# A helical minibinder against a pentapeptide repeat protein

The starting design is a 93-residue minibinder that rests its helices 2 and 4 against loops of the target, a pentapeptide repeat-containing protein from Oscillatoriales. All complexes here are models, and every binding outcome is a prediction drawn from them rather than a measurement.

Target sequence: MKPPETSANSILMSPRELLDRYAAGKRGFIGVNLQCADLRGAVLKDILLWQANLKSANLSGADLSNAHLFANLIQTNLSGADLSSAKLIYADLRKADLTRAKLFKTNLKGADLRGADLRGAKLIYTNLDGANLKGANLKGVILFAVNLNQANLVGTDLSETTLIKTDTRYTILSESEENQDIKY

Starting binder: PTELEKLIEELAEEVEEAEEGEDVLEVLRNLIRMLRATAKDPAGREERVKALRELIKKFKEFKKNPTEKTSQEVLDAGEDVYEEIMKVIKANQ

On helix 2, D23 hydrogen-bonds to the backbone of target R27 and G28, and E26 pairs with target K26. Binder V27 and L31 lie against target W50, and N30 against target I30. On helix 4, D76 and E79 form salt bridges with target K87, and E83 with target K109. Binder Y82 covers target W50, F70 and I89.

Each candidate is compared with the baseline, the best design up to that point. Mutations always refer to the binder.

## Position 30 and the middle of helix 4

N30F/G78A is predicted to bind better than the starting design. On helix 2, N30 touches only target I30, whereas phenylalanine also reaches target W50 and Q51. On helix 4, alanine turns a glancing contact with W50 into direct packing. Both plausibly bury more nonpolar surface, though their contributions cannot be separated. This candidate becomes the baseline.

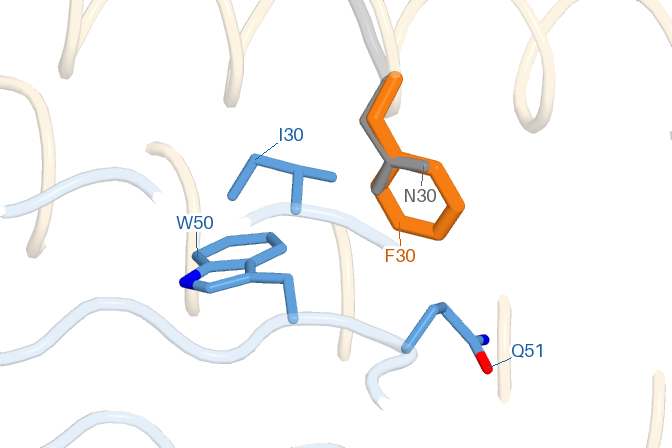
N30F beside target I30, W50 and Q51, with the old side chain in gray, the new one in orange and target residues in blue. These views use one predicted model apiece and draw its polar contacts as dashes; a bond that most other predictions lack is treated as absent in the text.

E79T leaves predicted affinity about level, and the baseline stays. The glutamate lies against target F70, K87 and I89 and forms a salt bridge with that lysine. Threonine keeps only the F70 contact, and binder A78 also loses its packing on target W50. The salt bridge therefore appears dispensable.

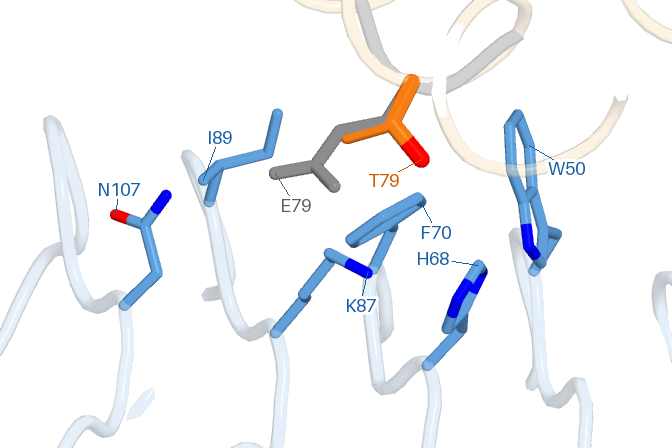
E79T among target W50, H68, F70, K87, I89 and N107.

E79D scores far below the baseline. Aspartate retains the F70 contact and the salt bridge to target K87, gains a hydrogen bond to target H68, and stops packing against K87 and I89. Since threonine loses that packing harmlessly, the contacts do not explain the drop. One possibility is that the shorter side chain holds its charge too close to a nonpolar surface.

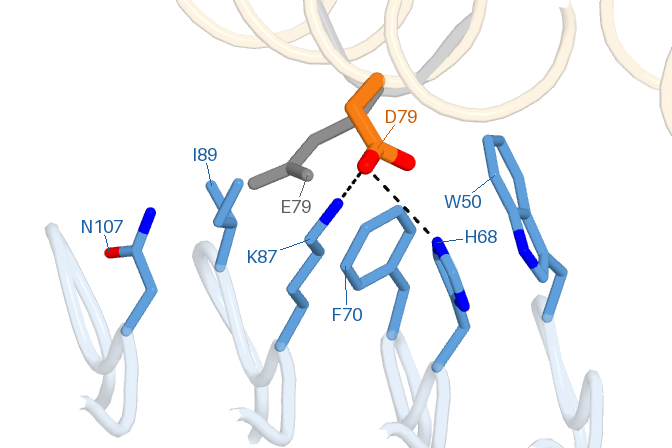
E79D among target W50, H68, F70, K87, I89 and N107.

## Helix 2 and the acidic face of helix 4

E26W/A78E is strongly disfavored by the calculation, and no reliable bound arrangement emerges. Tryptophan removes the charge that pairs with target K26, while glutamate puts a larger, charged group where alanine meets target W50. Either could be responsible.

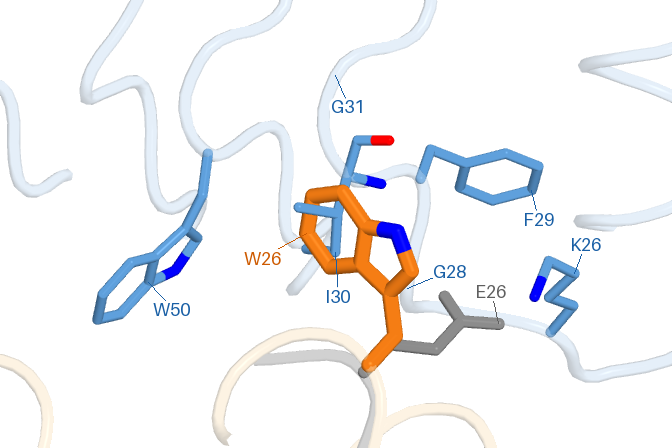
E26W laid onto the earlier design's pose, with target K26, G28, F29, I30, G31 and W50.

For L31Q/Q72L/D76Y, predicted binding is much weaker, and the binder's placement becomes uncertain. In the baseline, L31 rests on target W50, Q72 only grazes target K87, and D76 forms a salt bridge with that lysine. The candidate makes a hydrophobic contact polar and removes a charge pair at once, so no single mutation can be blamed.

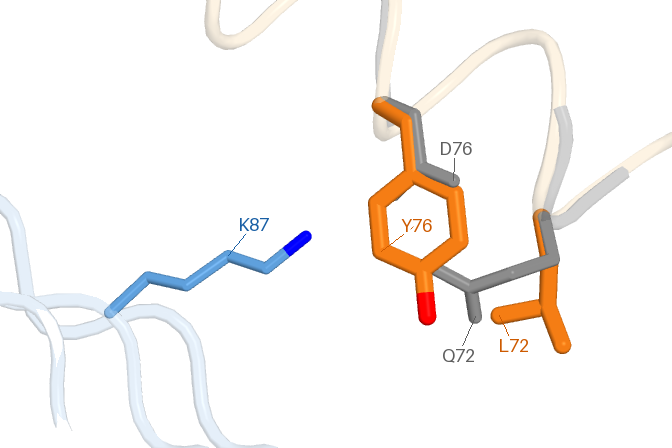
D76Y and Q72L laid onto the earlier design's pose, near target K87.

F30L scores above the baseline and replaces it. Leucine touches the same target residues as phenylalanine, I30, W50 and Q51, and binder E26 now also packs against target I30. The smaller, more flexible side chain may fit this patch better and let its neighbor settle closer. An aromatic ring is evidently unnecessary here.

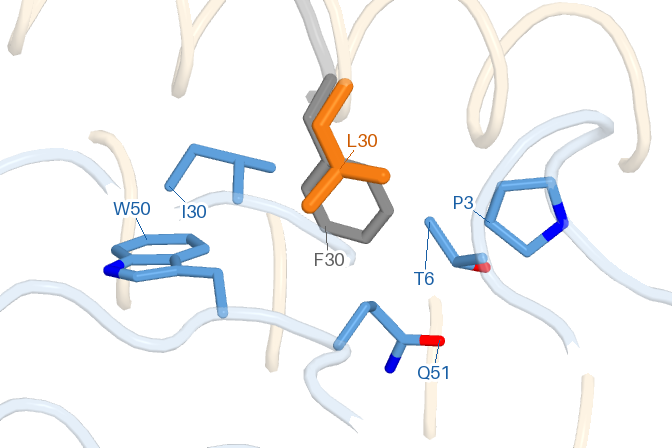
F30L with target P3, T6, I30, W50 and Q51.

Predicted affinity is far lower for E79Y/E83R, which yields no trustworthy complex. Both salt bridges from these glutamates, to target K87 and K109, are given up. E79T tolerates losing the first, so likelier causes are the bulk of tyrosine or the positive arginine facing K109.

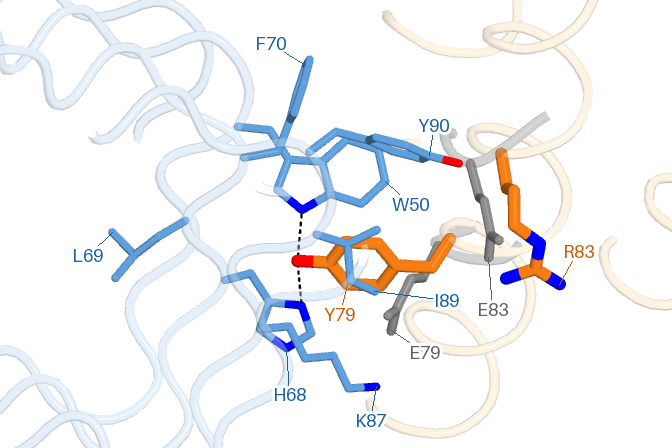
E79Y and E83R with target W50, H68, L69, F70, K87, I89 and Y90.

## A binder loop and the surroundings of target W50

T67N makes no appreciable difference to predicted binding and is not kept. The position lies in a binder loop, where neither threonine nor asparagine holds a steady contact with the target.

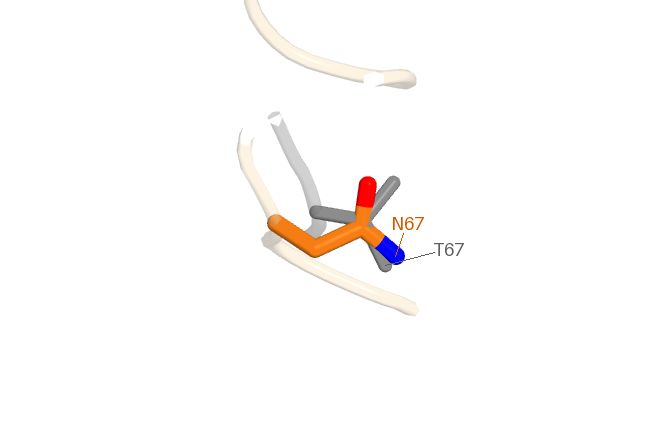
T67N, with no target residue close enough to be drawn.

E26D/V27L is predicted to bind much worse. On helix 2, aspartate still pairs with target K26 and leucine still meets target W50, but both positions lose their contact with target I30. This suggests that close fit around I30 matters even when charge and hydrophobic character are preserved, although neither mutation is tested alone.

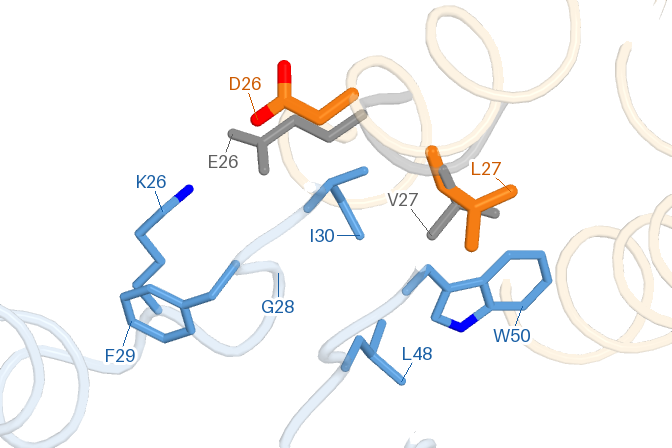
E26D and V27L with target K26, G28, F29, I30, L48 and W50.

The calculation favors E16K/A78G/E79T, which becomes the new baseline. Position 16, on helix 1, has no lasting target contact as either residue. Glycine returns at 78 and only brushes target W50, while threonine at 79 again keeps target F70 and gives up K87 and I89.

The contacts offer no clear reason for the gain. E79T alone is neutral in the earlier F30 design, so the benefit may come from the other mutations or from the combination. The result does show that a well-scoring design can do without alanine at 78.

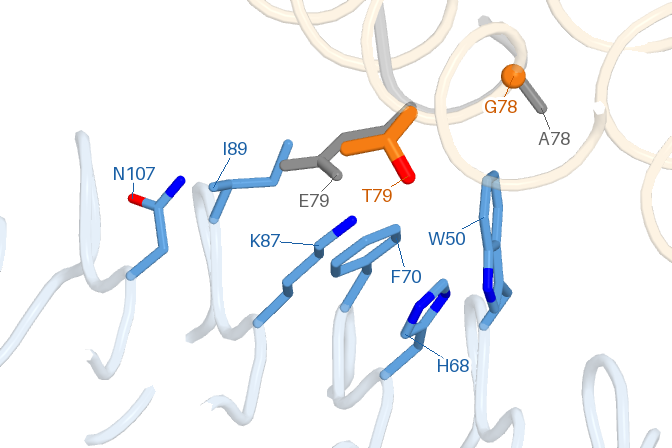
E79T and A78G with target W50, H68, F70, K87, I89 and N107.

With L31T, predicted affinity is lower. Leucine on helix 2 packs against target W50, but the shorter, more polar threonine hardly reaches it. This isolated change suggests that position 31 needs enough nonpolar length to meet the tryptophan ring.

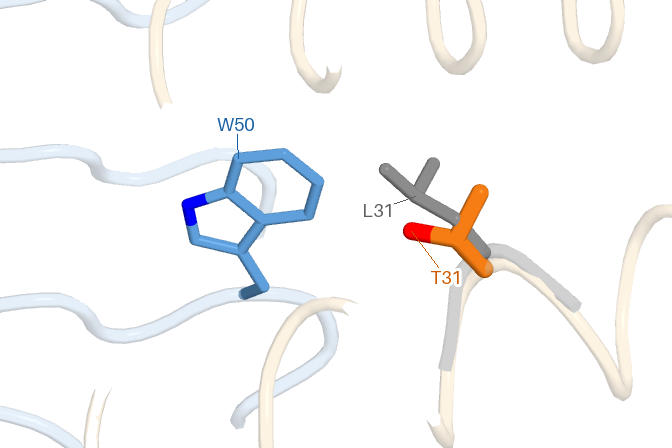
L31T next to target W50.

## The far end of helix 4 and the flanking contacts

Y82F/E83K scores far below the baseline. Phenylalanine stays against target W50 and F70 but loses the tyrosine's contact with target I89 and its hydrogen bond to target Q51. Lysine at 83 still touches target K109, with a like charge in place of the salt bridge. Binder K87 no longer sits near K109, but any relief is apparently too small to compensate. The loss could stem from either mutation or both.

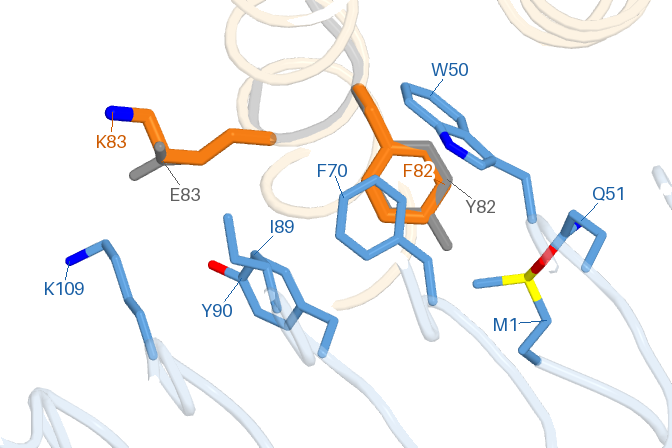
Y82F and E83K with target M1, W50, Q51, F70, I89, Y90 and K109.

L30F/L75Q/E83D is heavily disfavored by the calculation, with no dependable binding geometry. It reverses the beneficial F30L, puts a polar group where L75 meets target L48, and shortens the acid that reaches target K109. Earlier baselines tolerate F30, so the helix 4 mutations probably contribute.

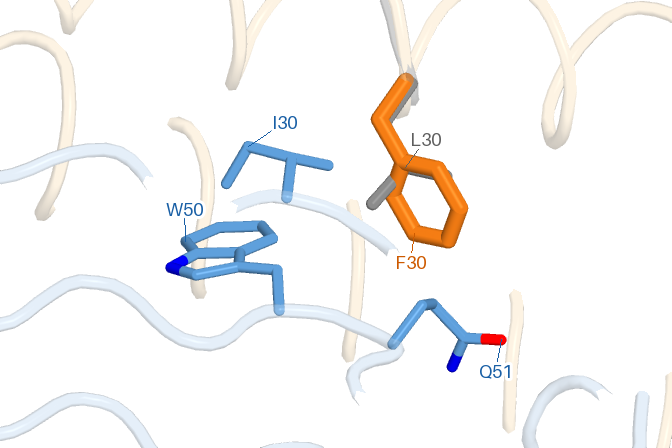
L30F laid onto the earlier design's pose, with target I30, W50 and Q51.

Y82D alone makes predicted binding far weaker, and the model cannot place the binder with confidence. Tyrosine spans target W50, F70 and I89 and hydrogen-bonds to target Q51. Aspartate is too short to cover that surface and would bring a charge against it, which points to Y82 as a central anchor.

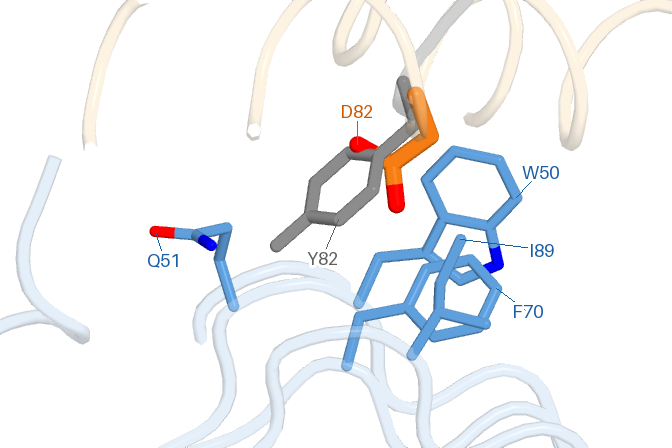
Y82D laid onto the earlier design's pose, with target W50, Q51, F70 and I89.

D23Q/V27Y/Q93H is predicted to bind far worse, again without a settled complex. In the baseline, D23 pairs with target K26 and hydrogen-bonds to the backbone of target R27 and G28, while V27 fits against target I30 and W50. Glutamine removes the charge, and tyrosine may crowd the valine's site. The terminal Q93 has no steady target contact, making it a less likely cause.

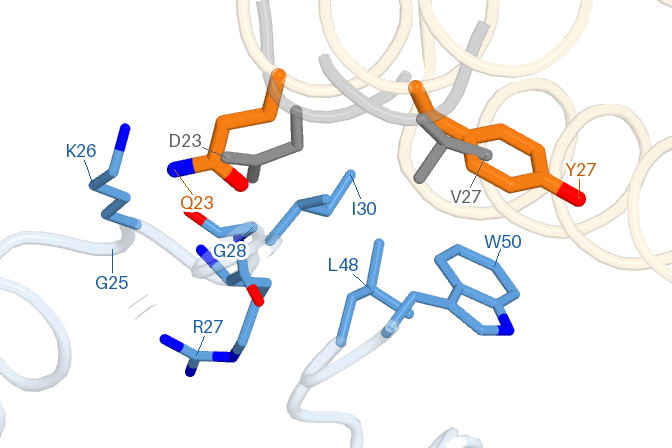
D23Q and V27Y with target G25, K26, R27, G28, I30, L48 and W50.

## The resulting complex

The best design overall is the baseline set by E16K/A78G/E79T. Its net mutations from the start are E16K/N30L/E79T. It is predicted to bind far better than the starting design, and its interface is modeled with confidence.

Final binder: PTELEKLIEELAEEVKEAEEGEDVLEVLRLLIRMLRATAKDPAGREERVKALRELIKKFKEFKKNPTEKTSQEVLDAGTDVYEEIMKVIKANQ

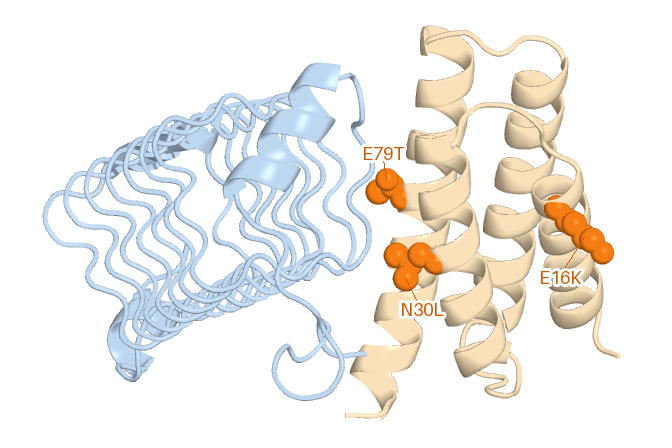
The whole final complex, with the target in pale blue, the binder in pale orange and side chains that differ from the start as orange spheres.

## What this target wants

The predictions favor a closely fitted hydrophobic core around target W50 and its neighbors I30, F70 and I89. Single mutations support leucine over phenylalanine at binder position 30, leucine over threonine at 31, and tyrosine over aspartate at 82. Combined mutations suggest, less firmly, keeping a compact valine at 27, leucine at 75, a small residue at 78 and the hydroxyl of Y82.

Around that core, the favored designs retain binder D23 and E26 facing target K26, D76 facing target K87, and E83 facing target K109. Each of these acids is changed only alongside other mutations, so its individual value is uncertain. Position 79 accepts threonine or glutamate, but aspartate is strongly disfavored despite its salt bridge.

The calculations argue against short polar or charged groups on the W50 patch and, more tentatively, against extra bulk at 26, 27 and 79, shortened acids at 26 and 83, and a positive charge opposite target K109.